Biochemist: What are the two sequences?

Structural biologist: The target is a TonB C-terminal domain-containing protein from Sphingomonas kyeonggiensis: MRWLLPIALLAAPAASVAAVPHRYAVILAVTVDAEGRLVEVKLSKVIDAESGSTDAVDVPVPPQWMDAARAWLAKRDQPHEAKTYFTYAFYDPARPSEVLTGKQ

The starting binder is an 80-residue minibinder: SEEEGDEVFEEVLEIFYSPDERLQKKGFADVDYEDMIKFFKKYLRKNNLSSKIKKKLYKFLRILELVKEENEEPEEEEEQ

Predicted starting complex, target first:
Amino acid sequence: MRWLLPIALLAAPAASVAAVPHRYAVILAVTVDAEGRLVEVKLSKVIDAESGSTDAVDVPVPPQWMDAARAWLAKRDQPHEAKTYFTYAFYDPARPSEVLTGKQ
Amino acid sequence: SEEEGDEVFEEVLEIFYSPDERLQKKGFADVDYEDMIKFFKKYLRKNNLSSKIKKKLYKFLRILELVKEENEEPEEEEEQ
């Protein structure tokens, strides 16, 4: 009597895991001109802020988050020299258009 | 709201902002990351923090150190 219960861990096919709250840190490369105007914002790396690792994770950051990040950076004081510098903000897939930069 | 979710960094940020009113006017991402690193390392040396808060603080410090490294890579002296 040997019944084999193959525990087929069939992958759950469509759990909306993107709706689960989680905090990622998005490292941004910010390019400004000599007048401090925002020229370009590029995503450099995403890391899992809850893991304690700084290894890049393959988590897509939606365009609405990047748009919000550009809006946040456009309101911030910028260096008045043409350069690229790096900064960060937090991203939560459960709130994909909110850029988490601190108390606000 | 058990430690994940919305509390991952709130306790750490309260430590950062509570003793220095100059810094309370900015979001943490607008504060110079080197100033934050120095502050948190000094706080760790001078205070006996719970294990839970230490873990959160170290996670935040790793993010700050990463940002520092990204800003320092482009070509300091000696061409990398």
């Amino acid at each position: 009597m040997r019944w084999l219960l193959p525990i087929a861990l069939l992958a759950a096919p469509a759990a909306s895991v993107a709706a689960v709250p989680h905090r990622y840190a998005v490292i941004l490369a910010v390019t400004v001109d000599a007048e401090g105007r925002l020229v370009e914002v590029k995503l450099s790396k995403v890391i899992d802020a809850e893991s304690g690792s700084t290894d890049a994770v393959d988590v897509p950051v939606p365009p609405q988050w990047m748009d919000a990040a550009r809006a946040w950076l456009a309101k911030r004081d910028q260096p008045h020299e043409a350069k690229t510098y790096f900064t960060y903000a937090f991203y939560d897939p459960a709130r994909p258009s909110e850029v988490l930069t601190g108390k606000q | 709201s058990e430690e994940e979710g919305d509390e991952v960094f709130e306790e750490v940020l309260e430590i950062f902002y509570s003793p220095d009113e100059r810094l309370q006017k900015k979001g943490f991402a607008d504060v110079d990351y080197e100033d934050m690193i120095k502050f948190f390392k000094k706080y760790l040396r001078k205070n006996n923090l719970s294990s839970k808060i230490k873990k959160k603080l170290y996670k935040f410090l790793r993010i700050l150190e990463l940002v520092k490294e990204e800003n320092e890579e482009p070509e300091e002296e000696e061409e990398q």

Biochemist: Where do they meet?

Structural biologist: The binder's third helix lies across target strands bearing Ile27, Ile47, Phe86, Tyr88 and Phe90, and touches the Ala49 to Thr54 loop. Binder Phe9, on the first helix, meets target Arg23 and Phe90. Structures and outcomes alike are computed predictions, not measurements. Each step mutates the running best binder and is compared with it.

Biochemist: What does Tyr17Asp + Leu64Val do?

Structural biologist: It ranks about the same, so the starting design stays. Binder Tyr17 only grazes target Lys103, leaving little to lose. The shorter Val64 almost leaves target Tyr88, but binder Phe28 and Tyr33 gain contacts there, perhaps compensating.

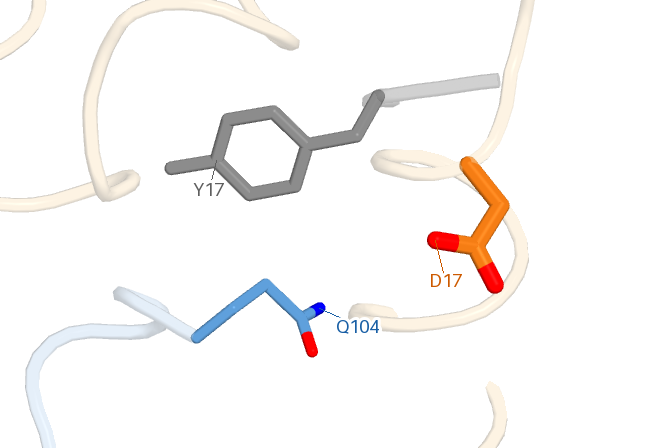
Tyr17Asp near target Gln104, with the old binder laid onto the new pose; old side chains are gray, new ones orange and target residues blue. The close-ups each come from a single predicted structure, whose polar contacts are dashed; a bond that most other predictions lack is treated as absent in the text.

Biochemist: And Phe9Ile + Gly27Val + Met36Phe + Phe60Trp?

Structural biologist: That ranks far worse, with no reliable pose. Binder Phe9 and Phe60 both rest on target Phe90 beforehand, so reshaping both may spoil the fit. Binder Gly27 and Met36 make little or no contact, but could matter for folding.

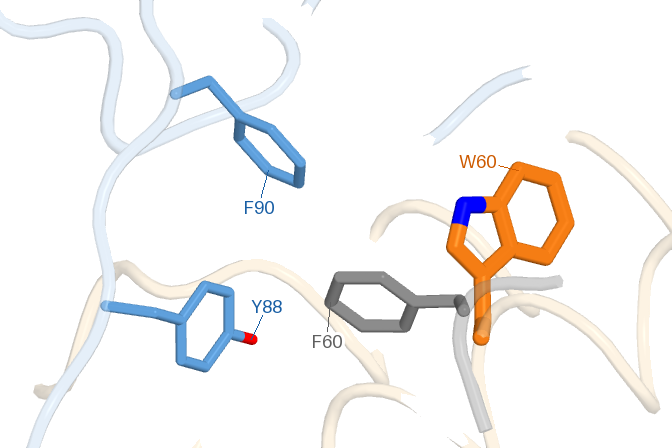
Phe60Trp beside target Tyr88 and Phe90.

Biochemist: What about Glu70Leu + Glu78Gln?

Structural biologist: The pair is predicted to stabilize the complex and is kept. Binder residue 70 still lies against target Phe86, and leucine plausibly suits that ring better than a carboxylate. Residue 78 has no steady contact either way. Binder Asp30 also gains a salt bridge to target Lys83.

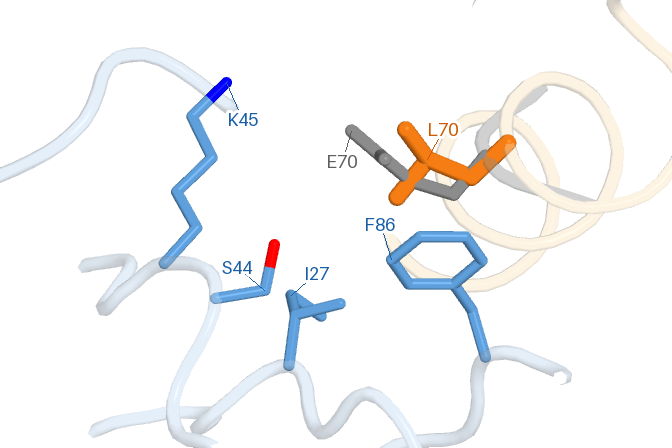
Glu70Leu among target Ile27, Lys45 and Phe86.

Biochemist: How does Glu2Asp + Asn71Phe fare?

Structural biologist: It ranks far worse, and its placement is uncertain. Binder Glu2 is peripheral, whereas Asn71 hydrogen-bonds to the backbone of target Phe86. A phenyl ring cannot make that bond, which may explain the loss.

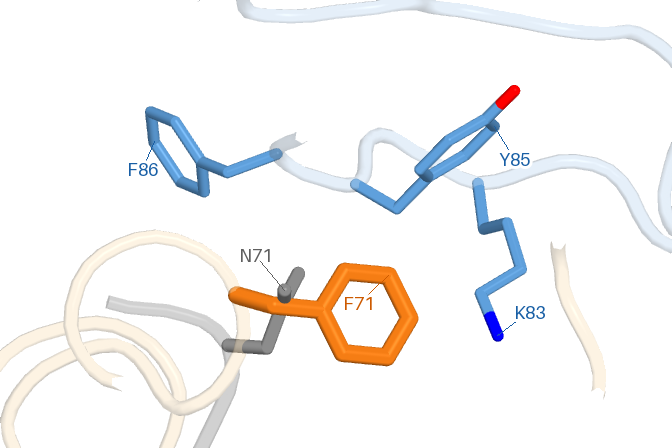
Asn71Phe laid onto the earlier pose, near target Tyr85 and Phe86.

Biochemist: What comes of Asp6Arg + Leu66Arg + Pro74Ala?

Structural biologist: This ranks better and becomes the running best. Binder Ala74 gains contact with target Phe86, and removing proline may steady the helix. The pose shifts, bringing binder Phe28 onto target Tyr88 and Phe90. The arginines' contacts do not explain the gain: Arg6 forfeits a salt bridge to target Arg23, while Arg66 leaves target Ile27 and Ile47 and sits near the like-charged Lys45.

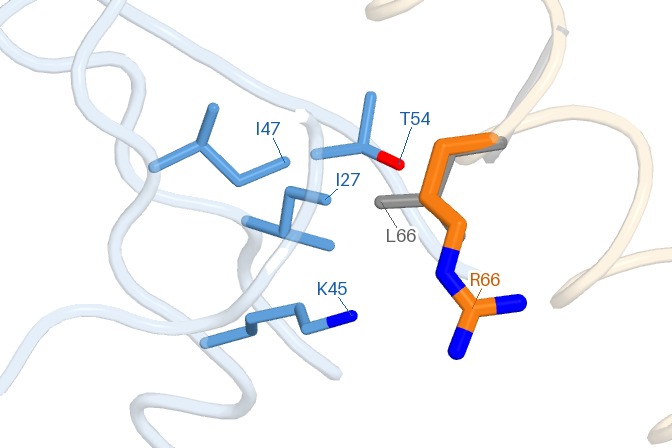
Leu66Arg among target Ile27, Lys45, Ile47 and Thr54.

Biochemist: And Phe9Met + Tyr17Ser + Ala29Ser?

Structural biologist: Those are predicted to destabilize the complex. Binder Met9 loses the ring's contacts with target Arg23 and Phe90, and Ser17 drops a hydrogen bond to the target's Gly102 backbone. As the pose shifts, binder residue 29 moves from target Trp72, Tyr88 and Thr101 to Pro79 and Tyr85.

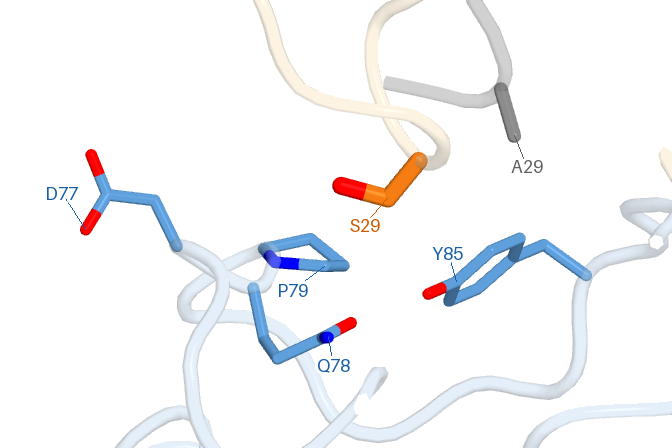
Ala29Ser near target Pro79 and Tyr85, with the old binder laid onto the new pose.

Biochemist: What about Phe9Tyr + Arg62Gly + Leu70Met + Asn71Gln?

Structural biologist: The set ranks far worse. Binder Tyr9 hydrogen-bonds to target Arg23 but leaves Phe90, as does binder Phe28 in the shifted pose. Binder Met70 and Gln71 both stay on target Phe86, with the backbone bond preserved. Gly62 replaces a marginal contact, though glycine may weaken the binder's helix.

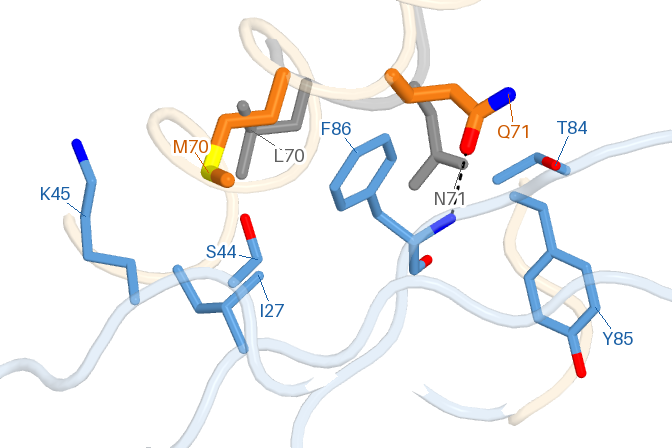
Leu70Met + Asn71Gln beside target Ile27, Lys45, Tyr85 and Phe86.

Biochemist: How about Arg6Phe + Phe28Asn + Phe60Tyr + Ile63Tyr?

Structural biologist: That also ranks far worse, yielding no trustworthy pose. Binder Arg6 touches target Pro21, while Phe28, Phe60 and Ile63 all converge on target Phe90. Adding polar groups and bulk to this hydrophobic cluster could disrupt it.

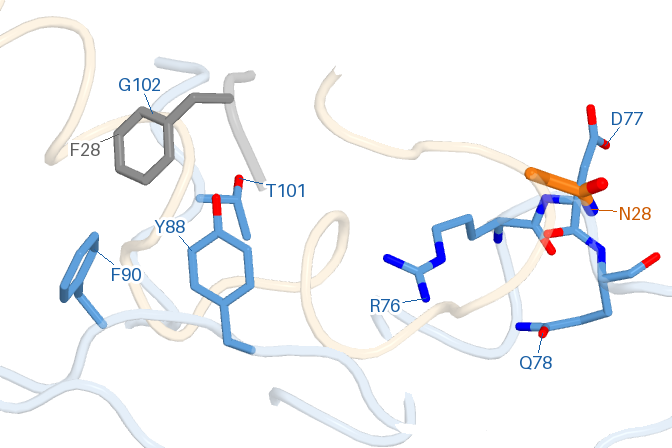
Phe28Asn laid onto the earlier pose, near target Tyr88, Phe90, Thr101 and Gly102.

Biochemist: What does Ala29Ser + Val67Ile do?

Structural biologist: It is predicted to destabilize the complex. Binder Ile67 adds target Phe86 to its contacts with Ile27 and Tyr88. But binder Ser29 again ends up by target Pro79 and Tyr85, and binder Phe28 leaves target Tyr88 and Phe90. The recurring shift suggests that serine unsettles this loop.

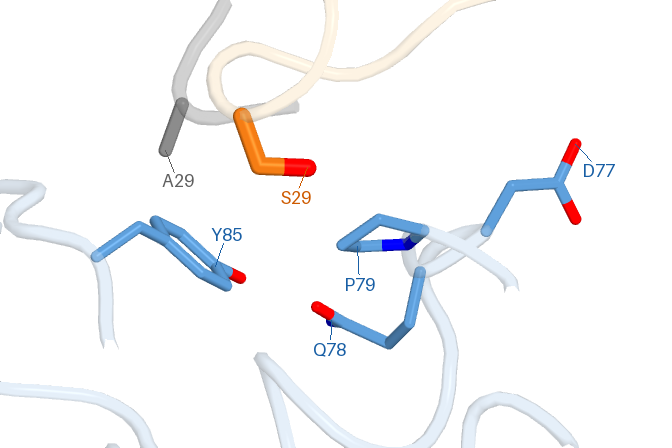
Ala29Ser beside target Gln78, Pro79 and Tyr85, with the old binder laid onto the new pose.

Biochemist: And Asp20Gln + Lys25Asp + Phe28Lys + Arg66His?

Structural biologist: This ranks better, and all four carry forward. Binder Gln20 gains a hydrogen bond to target Tyr88, and His66 replaces likely repulsion from target Lys45 with a hydrogen bond. Binder Asp25 has no steady contact, and Lys28 gives up the ring's extensive packing. In the shifted pose, binder Leu13 covers target Phe90 and binder Glu10 pairs with target Arg95, so the first helix seems to take over from the loop.

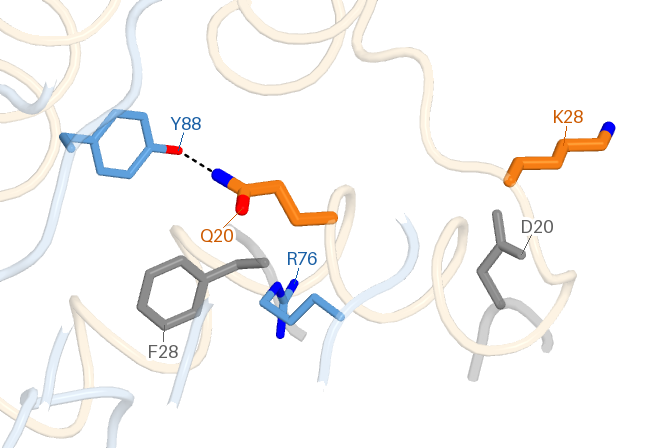
Phe28Lys + Asp20Gln near target Arg76 and Tyr88, with the old binder laid onto the new pose.

Biochemist: What follows from Phe16Leu + Gln20Thr + Ala29Val + Lys56Arg?

Structural biologist: A large predicted destabilization of the complex. Binder Leu16 keeps target Phe90 but loses Tyr88, and the shorter Thr20 loses its bond to that tyrosine. Binder Val29 retains its neighbours and Arg56 its salt bridge to target Glu50, so the first helix is the likelier cause.

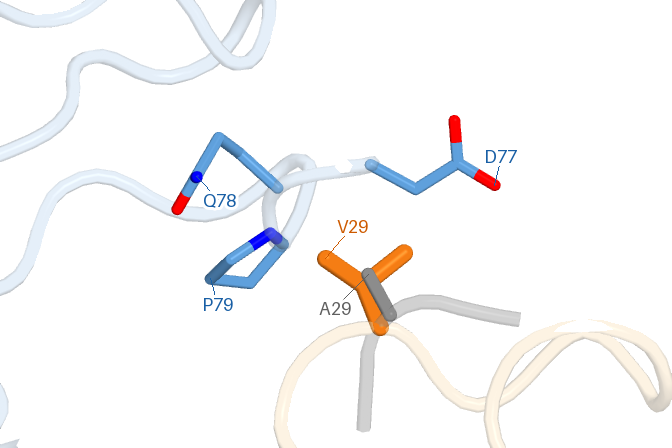
Ala29Val against target Asp77, Gln78 and Pro79.

Biochemist: And Phe9Tyr + Phe60Tyr + Asn71Phe?

Structural biologist: They rank far worse. Binder Tyr9 withdraws from target Ala49, Glu50 and Phe90, and binder Tyr60 also leaves target Ala49, suggesting that hydroxyls fit poorly here. Binder Phe71 rests on target Tyr85 and lacks the bond to the Phe86 backbone.

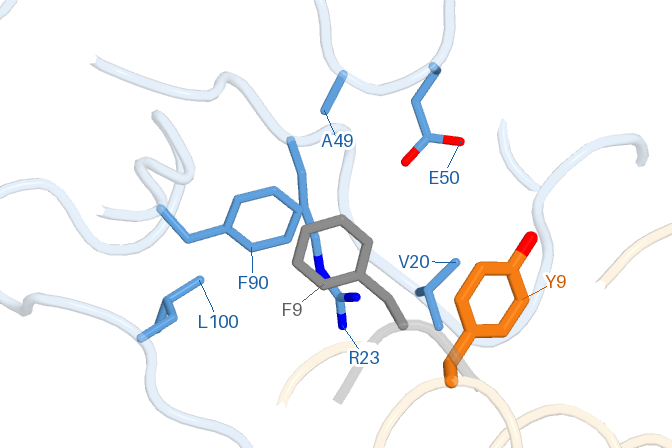
Phe9Tyr near target Arg23, Ala49, Glu50 and Phe90.

Biochemist: How does Glu11Arg + Phe16Trp + Ala29Ser + Phe60Trp compare?

Structural biologist: It is predicted to destabilize the complex greatly. Binder Trp16 hydrogen-bonds to target Tyr88 but leaves Phe90, and Trp60 loses target Ala49; the larger rings may not fit. Binder Ser29 merely brushes target Asp77, and residue 11 remains out of contact.

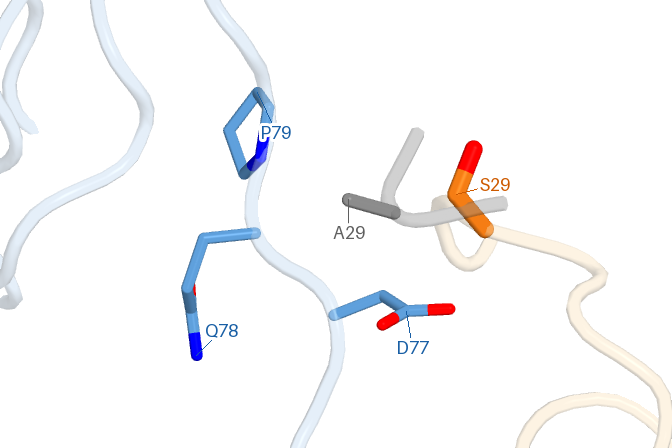
Ala29Ser near target Asp77, Gln78 and Pro79.

Biochemist: What about Glu2Arg + Arg6Glu + Phe60Asn?

Structural biologist: That ranks worse. Binder Arg2 finds the backbone of target Ala18, and residue 6 only skims target Arg23 with either charge. The small, polar Asn60 largely abandons target Ala49 and Phe90, probably the main cost.

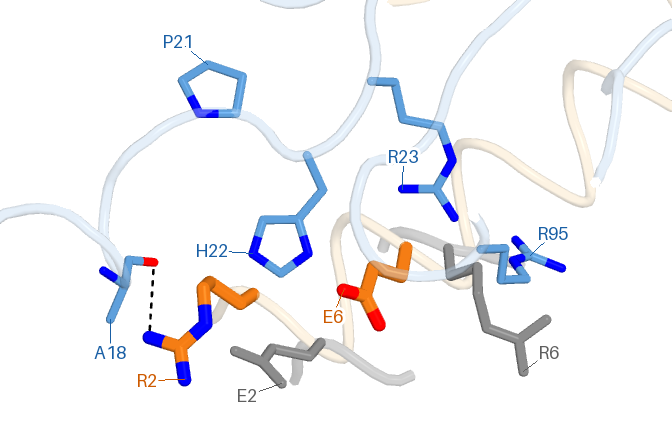
Glu2Arg + Arg6Glu near target Ala18, Pro21 and Arg23.

Biochemist: And Gln24Glu + Tyr33Glu + Lys59Glu + Ile63Lys?

Structural biologist: The combination ranks far worse. Binder Lys63 bonds to the backbone of target Asp48 and Ser51, but leaves Phe90 and brings charge to a hydrophobic patch. Binder Glu33 and Glu59 lose bonds to the target backbone at Phe86 and Glu50, respectively. Binder Glu24's new salt bridge to target Arg76 apparently cannot compensate.

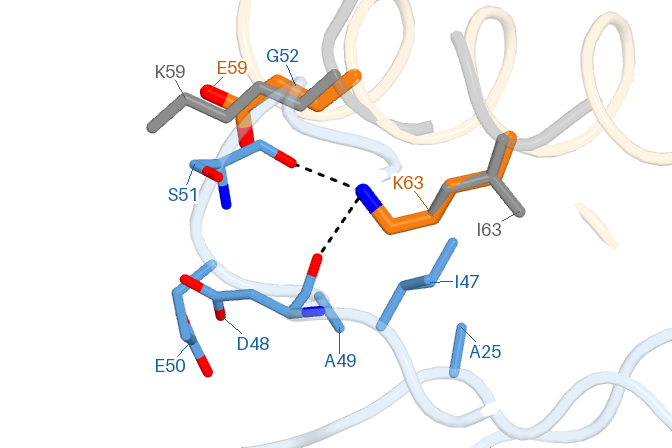
Ile63Lys + Lys59Glu beside target Ala25 and the Ile47 to Gly52 stretch.

Biochemist: What does Glu21Leu + Ala29Arg + Arg62Tyr + Gln78Val do?

Structural biologist: It is predicted to destabilize the complex substantially. Binder Leu21 cannot keep the salt bridge to target Arg76, and Tyr62 loses a bond to the target's Gly52 backbone. Binder Arg29, perhaps too long for its niche by target Asp77 to Pro79, reaches His80 instead. Binder residue 78 has little contact to lose.

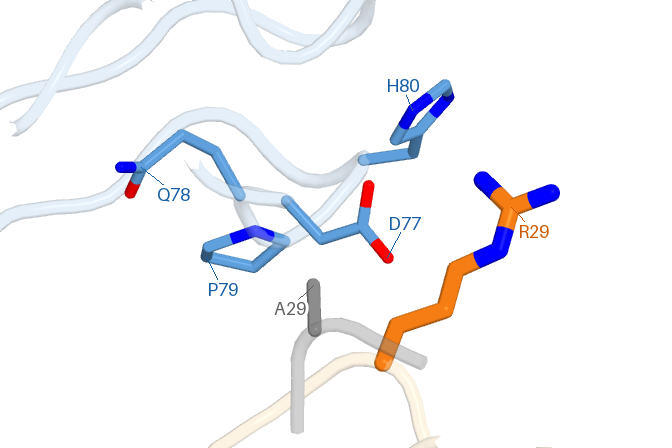
Ala29Arg near target Pro79 and His80.

Biochemist: How about Glu2Ala + Gln24Gly + Lys56Met + His66Val?

Structural biologist: It ranks about level, so the running best stands. Binder Val66 trades the bond to target Lys45 for packing on Ile27 and Ile47, and Met56 touches target Glu50 without a salt bridge. Binder Ala2 moves to target Val20. Gly24 loses target Arg76 and Asp77, but the binder's loop backbone bonds to them, possibly balancing that.

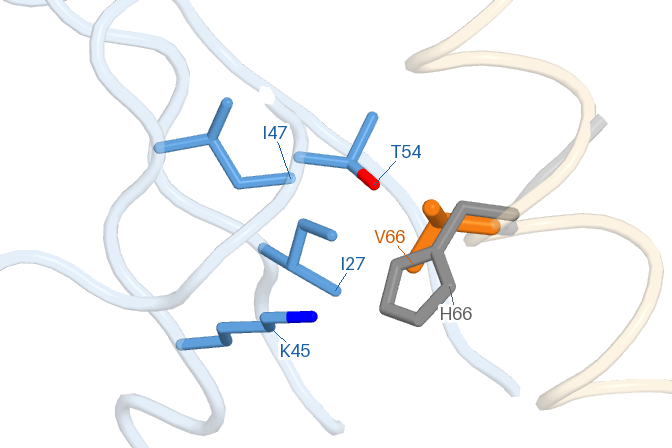
His66Val among target Ile27, Lys45, Ile47 and Thr54.

Biochemist: And Leu13Phe + Phe16Ile + Glu21Tyr + Leu70Lys?

Structural biologist: This ranks worse, and the pose shifts. Binder Ile16 loses target Tyr88 and Phe90, while Phe13 keeps Phe90 but leaves Thr101 and Gly102. Binder Tyr21 forfeits the salt bridge to target Arg76, and Lys70 puts charge beside target Phe86. Any of these could contribute.

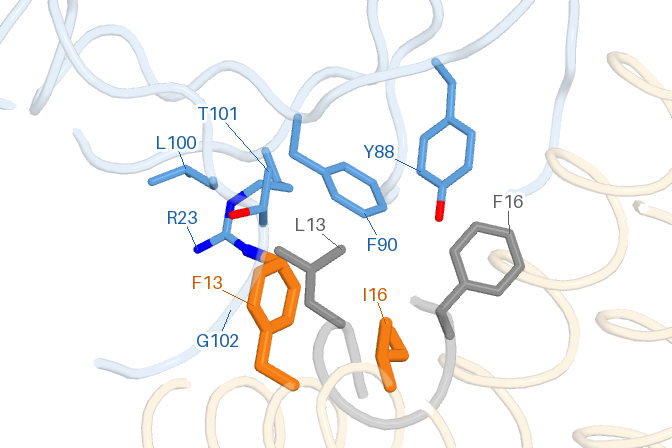
Leu13Phe + Phe16Ile near target Tyr88, Phe90, Thr101 and Gly102.

Biochemist: Which design comes out best overall?

Structural biologist: The one carrying Asp6Arg + Asp20Gln + Lys25Asp + Phe28Lys + Leu66His + Glu70Leu + Pro74Ala + Glu78Gln. It ranks far better than the start, with a confidently predicted interface: SEEEGREVFEEVLEIFYSPQERLQDKGKADVDYEDMIKFFKKYLRKNNLSSKIKKKLYKFLRILEHVKELNEEAEEEQEQ

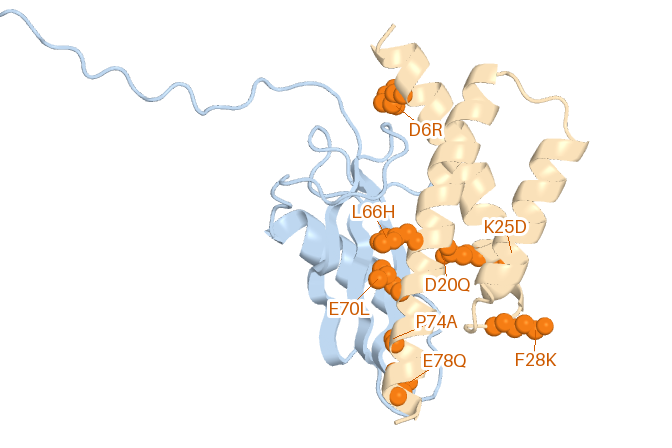
The final complex, with the target pale blue, the binder pale orange and side chains that differ from the start as orange spheres.

Biochemist: So what does this target want from a binder?

Structural biologist: Mutations always come in groups here, so preferences at single positions are inferences. The predictions favor hydrophobic cover for target Tyr88 and Phe90, supplied by binder Phe9, Leu13, Phe16, Tyr17, Phe60, Ile63 and Val67. Every replacement of Phe9, Phe16, Phe60 or Ile63 belongs to a design that ranks worse, even when it is another aromatic.

Against target Phe86, they favor binder Leu70 and Ala74, with Asn71 bonding to the backbone. A small alanine suits binder position 29, beside target Asp77 to Pro79. Position 66, near target Lys45, accepts histidine or valine.

Around that core, the favored design has binder Glu10 and Glu21 pairing with target Arg95 and Arg76, Gln20 bonding to target Tyr88, and Lys59 and Arg62 bonding to the backbone of the target's Glu50 to Gly52 loop. Binder positions 2, 24 and 56 look more forgiving. The predictions argue against resizing the core phenylalanines, placing charge at binder positions 63 or 70, putting a ring at 71, or giving up contact with target Phe90 for an extra hydrogen bond.